Student: The target is a DUF5666 domain-containing protein from unclassified Elusimicrobiota.

Target sequence: MIAESILGEIVSVDVTAKTVTIKALKSGNIETYNTDARVMIKKLGKTITLTDLTAGNRVTMYRYFLDKKIVTSIYVM

Starting binder: SLERFIEALREALRRVKALIKKDINEDFYLPIRVEDGKASLKIVFDGEPGEDGRETLNNARDGIKQMIRILKEDQ

Predicted structure:
Amino acid sequence: MIAESILGEIVSVDVTAKTVTIKALKSGNIETYNTDARVMIKKLGKTITLTDLTAGNRVTMYRYFLDKKIVTSIYVM
Amino acid sequence: SLERFIEALREALRRVKALIKKDINEDFYLPIRVEDGKASLKIVFDGEPGEDGRETLNNARDGIKQMIRILKEDQ
């Protein structure tokens, strides 16, 4: 059983659907994730919201163990 | 099992906290492997040389804590 952080660059955010689309740095693949209702999003130690994410932001994300298409936290680098 | 995975996350959290206390600031992977569940946590610095690894460790601490909280709420 493996849990890994995801390193990527924000491509887009859908605030209505609560999804985030990234370009994964390792694979180059474009990947879309749902965010958990309790998602924690931070930049430089400050809590921010999904609307604060912009294309080109480099992020590290942590996934929900029970559903790897769901993100539980996002950190802008 | 979920319980064993939560225990692996707690171990990963302890290791990240220890690294923060040592004031480590380097590019590295932090592969944390727990043999019983074969759980692992990989922390990847992504940046140019000289970027602050302390921020990455702080984010890992907070991300692991959040994951534990959510998993416990869903039990």

Tutor: Every structure and outcome here is a model's prediction, untested by experiment.

Student: Do the binder substitutions L2→F and N59→Y make it stick better?

Tutor: L2, in helix 1, rests on target F65, and N59, in helix 2, on target Y75. Predicted binding gets much worse, with no reliable pose. Either larger ring might crowd the interface.

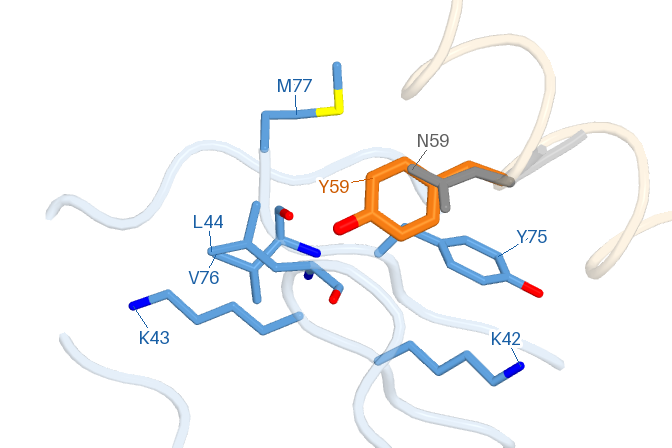
N59→Y overlaid on the parent pose near target K42 and Y75, with old side chains gray, new ones orange and target residues blue. These views use one predicted model apiece and draw its polar contacts as dashes; the discussion ignores those that don't recur across predictions.

Student: Should I prioritize D46→W with N59→V?

Tutor: Loop residue D46 has no steady contact, while N59 meets target Y75. Deprioritize it: predicted binding falls sharply, and no convincing complex emerges. Valine suits helices poorly, but tryptophan could also be responsible.

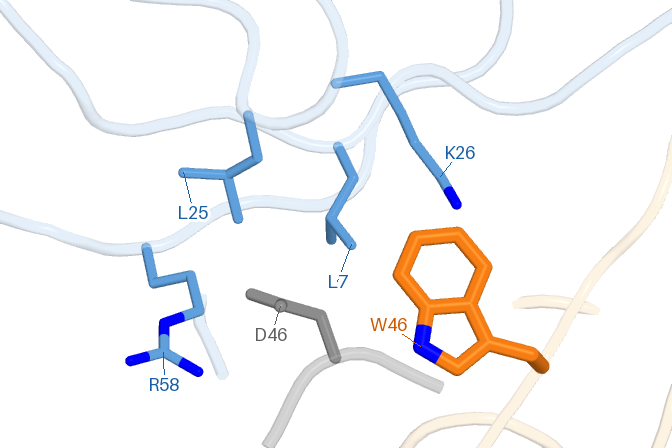
D46→W overlaid on the parent pose near target L7, L25, K26 and R58.

Student: Imagine E55→P with N59→R. How would affinity compare?

Tutor: In helix 2, E55 grazes target L44 and G45, and N59 sits against Y75. Expected affinity is far lower, and the pose is uncertain. Proline may disrupt the helix, though the repeated losses also suggest keeping N59.

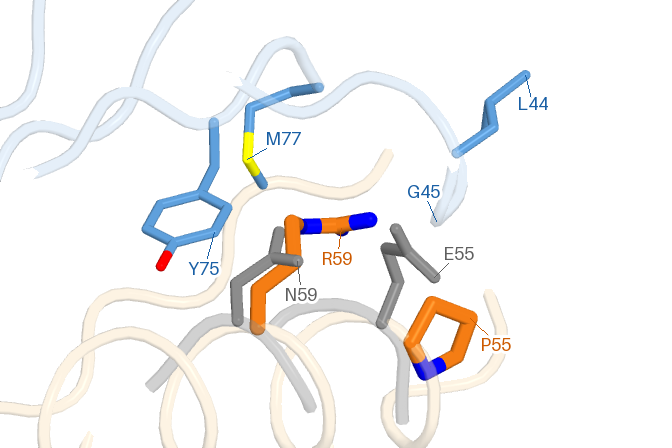
E55→P and N59→R overlaid on the parent pose near target L44, G45 and Y75.

Student: Do D46→E, E55→W and I70→Q help?

Tutor: D46 and E55 contribute little contact, whereas I70, in helix 2, nestles against target R38, Y64 and T72. No, modelled binding is much worse, without a dependable pose. Polar glutamine may suit that patch poorly, but it isn't tried alone.

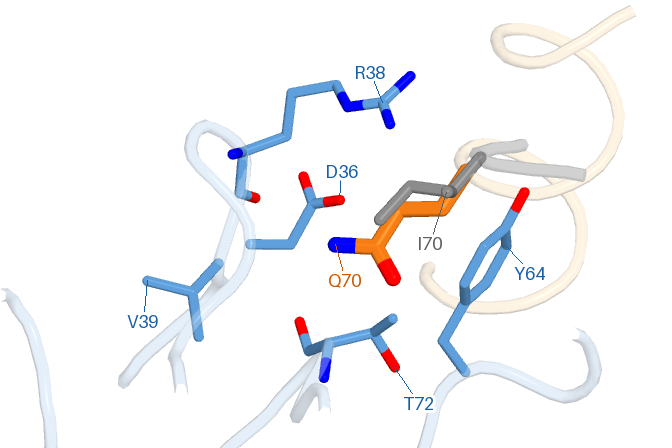
I70→Q overlaid on the parent pose near target R38, Y64 and T72.

Student: Is P31→K with D62→V worth making?

Tutor: P31, in strand 1, has no steady partner. D62, in helix 2, forms a salt bridge with target K42 and leans on Y75. Yes, predicted binding rises, making this the parent sequence. The pose shifts: V62 meets target M40 and Y75, K31 brushes S5, and binder Y29 reaches L7. Removing proline may help the strand lie along the target, or valine's nonpolar contact may help.

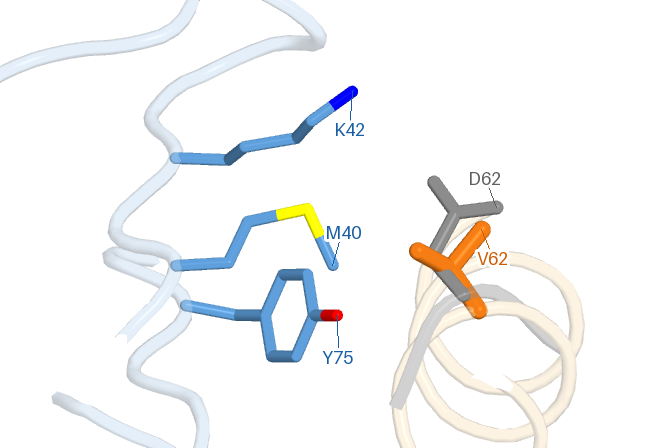
D62→V beside target M40, K42 and Y75.

Student: How would affinity compare with L2→V and F5→L?

Tutor: Both are in helix 1, where L2 now touches target M1, and F5 covers M1, I2 and A3. Predicted affinity is higher, so both carry forward. V2 reaches target L66, L5 makes only light contacts, and binder L9 gains A3. Smaller side chains may let the helix settle better.

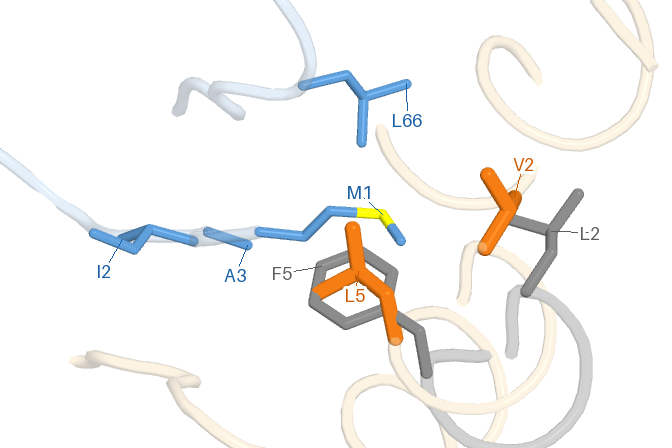
L2→V and F5→L beside target M1, I2, A3 and L66.

Student: Do L5→Y, P49→Y and E51→N improve binding?

Tutor: L5 skims target M1, I2, A3 and L66, while loop residues P49 and E51 touch R58 and M77, respectively. No, computed binding worsens. Y5 meets target M1, Y49 meets L25, and N51 keeps M77, but binder L9 and M67 lose A3. A ring at position 5 may undo the closer fit.

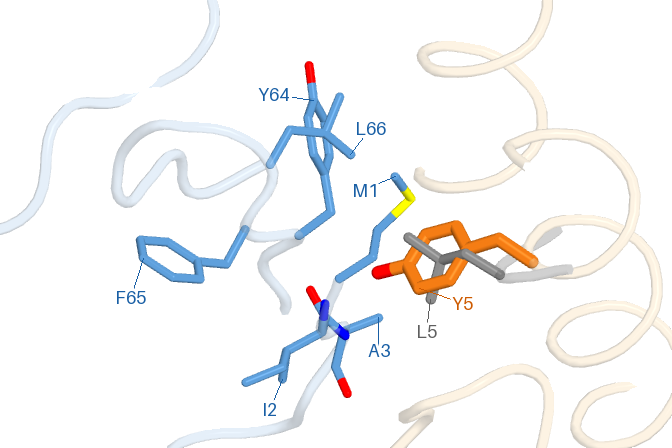
L5→Y beside target M1, I2, A3 and L66.

Student: Should I prioritize E35→D, P49→Y and L71→F?

Tutor: E35, in strand 1, lies on target I2, P49 on R58, and L71, in helix 2, on Y64. No, predicted binding drops steeply. D35 only grazes target M1, Y49 reaches L25 and K26, and F71 keeps Y64. Binder V2, L9 and M67 lose contacts, suggesting a poorer overall fit.

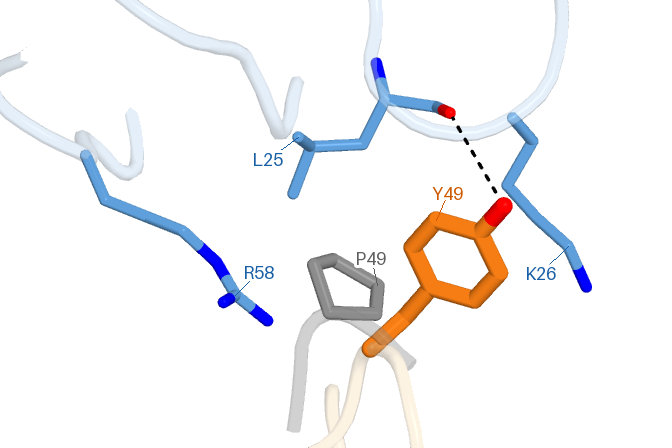
P49→Y near target L25, K26 and R58, with the parent overlaid on the new pose.

Student: Imagine only D23→N and I70→L. What happens to affinity?

Tutor: Loop residue D23 has no steady contact; I70 touches target D36, R38, Y64 and T72. Expected affinity is far lower. N23 still has no partner, and L70 keeps only R38 and T72. Backbone pairing between binder I32 and target S5 disappears, which may matter, though its cause is unclear.

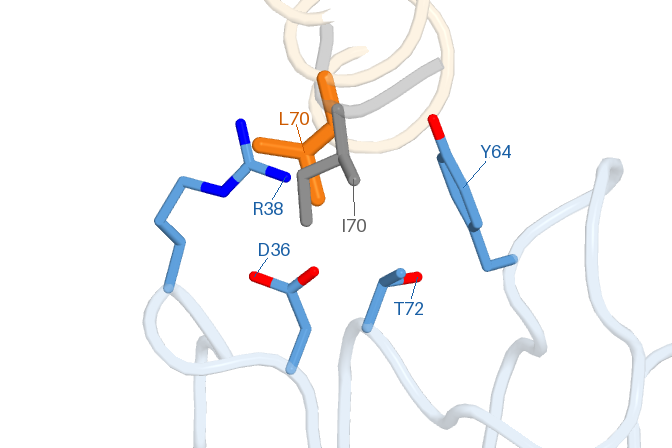
I70→L beside target D36, R38, Y64 and T72.

Student: Does V62→D with Q66→N stick better?

Tutor: V62 rests on target Y75. Q66, in helix 2, hydrogen-bonds to the backbone of target R38 and touches M40 and T72. No, predicted binding is much worse. D62 regains the K42 salt bridge and N66 bonds to the R38 and T72 backbones, yet binder I32 loses its pairing. The shorter amide may pull the binder out of position.

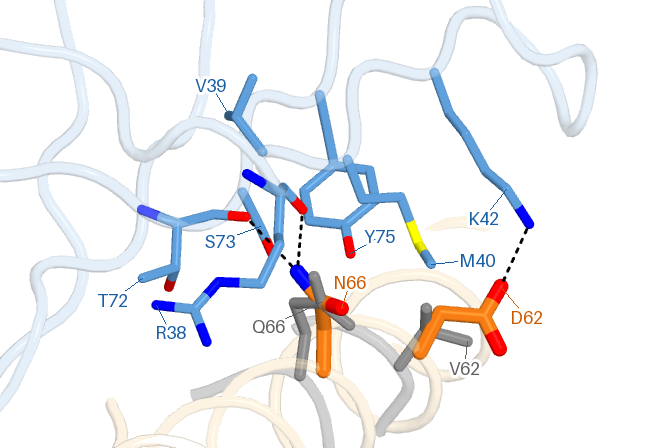
V62→D and Q66→N beside target R38, M40, K42, T72 and Y75.

Student: Would you prioritize I32→P, D36→T and E48→D?

Tutor: I32, in strand 1, pairs with the backbone of target S5. In the loops, binder D36 brushes target M1, and E48 brushes R58. No, modelled binding falls heavily. The pose shifts, and although D48 forms a salt bridge with target R58, P32 and T36 lack steady contacts. Proline has no backbone NH to donate, so it probably breaks the pairing.

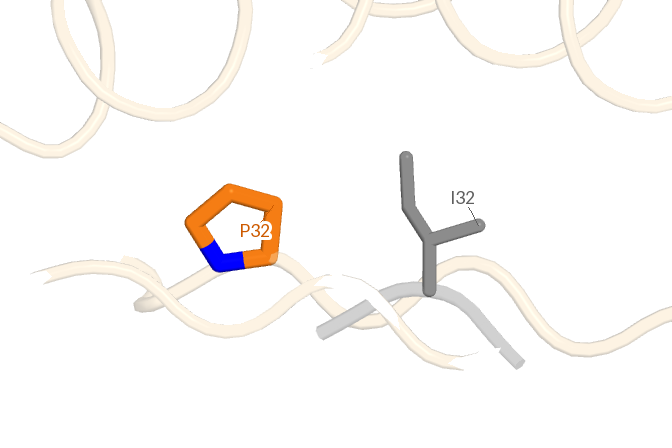
I32→P, with the parent overlaid on the new pose and no target residue close enough to draw.

Student: How would a variant with Y29→F and L71→F compare?

Tutor: Y29, in strand 1, lies on target L7 and hydrogen-bonds to K26; L71 meets target Y64. Predicted affinity is far lower, with no trustworthy pose. The missing hydroxyl or the extra bulk at 71 could be responsible.

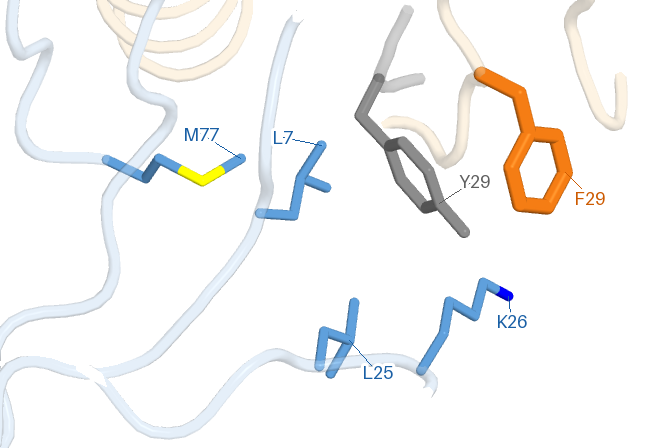
Y29→F overlaid on the parent pose near target L7, L25 and K26.

Student: Do L71→Q and E73→S strengthen binding?

Tutor: L71 sits against target Y64, and E73, also in helix 2, forms a salt bridge with R38. No, computed binding is much worse, and the pose is unresolved. Giving up both a nonpolar side chain and a charge pair is a plausible cause.

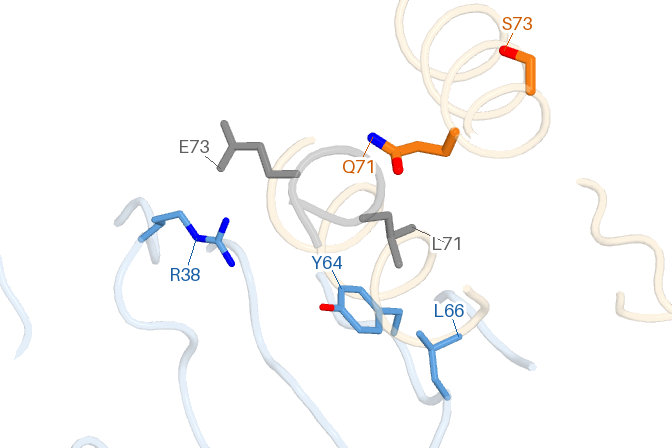
L71→Q and E73→S overlaid on the parent pose near target R38, Y64 and L66.

Student: Should D36→I with A60→Q be a priority?

Tutor: Binder D36 grazes target M1, and A60, in helix 2, grazes Y62. No, predicted binding falls sharply. I36 has no steady partner and Q60 still only brushes Y62, but the pose shifts and the pairing with target S5 is lost. These light contacts don't explain the shift.

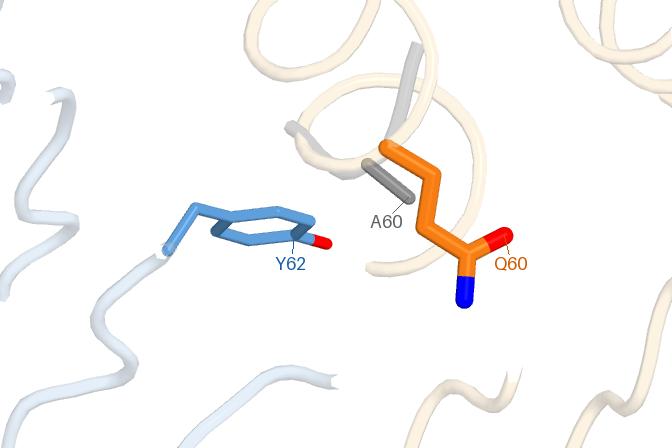
A60→Q beside target Y62.

Student: Imagine E35→K, V62→D and I70→L together. How would affinity compare?

Tutor: E35 touches target I2, V62 touches Y75, and I70 meets D36, R38, Y64 and T72. Predicted affinity is higher, and this becomes the parent sequence. K35 skims target M1 and I2, D62 bridges to K42 while keeping Y75, and L70 retains isoleucine's partners. The salt bridge may help, but no substitution is isolated. D62 and L70 each appeared in losing variants, so their effects seem to depend on context.

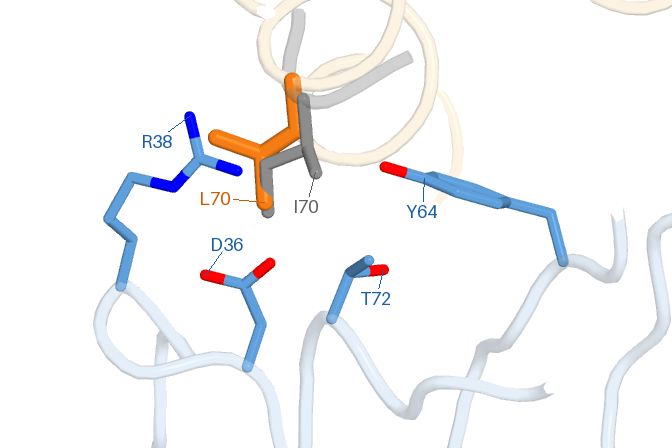
I70→L beside target D36, R38, Y64 and T72.

Student: Does Y29→M with L70→F bind better?

Tutor: Y29 now rests on target L7 and L25 and hydrogen-bonds to R58; L70 occupies the patch around R38 and Y64. No, modelled binding is much worse. M29 hardly reaches L7, and although F70 keeps its partners, the pairing with target S5 disappears. Losing tyrosine's anchor or enlarging position 70 may displace the strand.

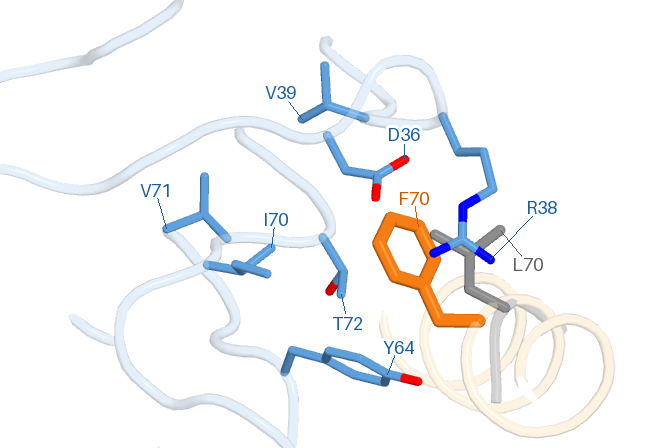
L70→F beside target D36, R38, Y64 and T72.

Student: Which design is best overall?

Tutor: It carries L2→V, F5→L, P31→K, E35→K and I70→L, with D62 restored. It is predicted to bind far better than the start, with a confidently modelled interface.

Final binder: SVERLIEALREALRRVKALIKKDINEDFYLKIRVKDGKASLKIVFDGEPGEDGRETLNNARDGIKQMIRLLKEDQ

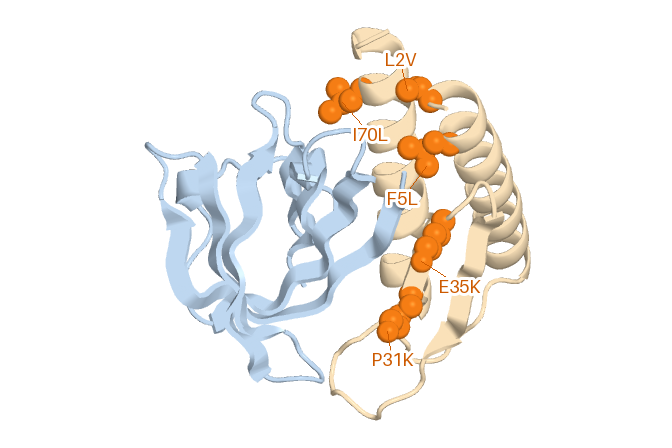
The final complex, with the target pale blue, the binder pale orange and side chains differing from the start as orange spheres.

Student: What does this target want from a binder?

Tutor: The predictions favor a strand whose backbone pairs with target S5 and A3 through binder I32 and V34, with Y29 offering a ring to L7 and L25 and a hydroxyl to R58. Along helix 2, they favor N59 and G63 against target Y75, Q66 reaching the R38 backbone, and medium-sized nonpolar residues at 67, 70 and 71 around Y64. Acidic residues meet the target's positive charges: E48 and E51 at R58, E73 and D74 at R38, and D62 at K42, though valine also works there in the models. Modest aliphatic side chains appear to suit binder positions 2 and 5.

The predictions argue against proline in the pairing strand or at 55, rings or glutamine at 70 and 71, and replacing Y29 or N59. Each of these comes from combined substitutions, so the individual preferences remain inferences.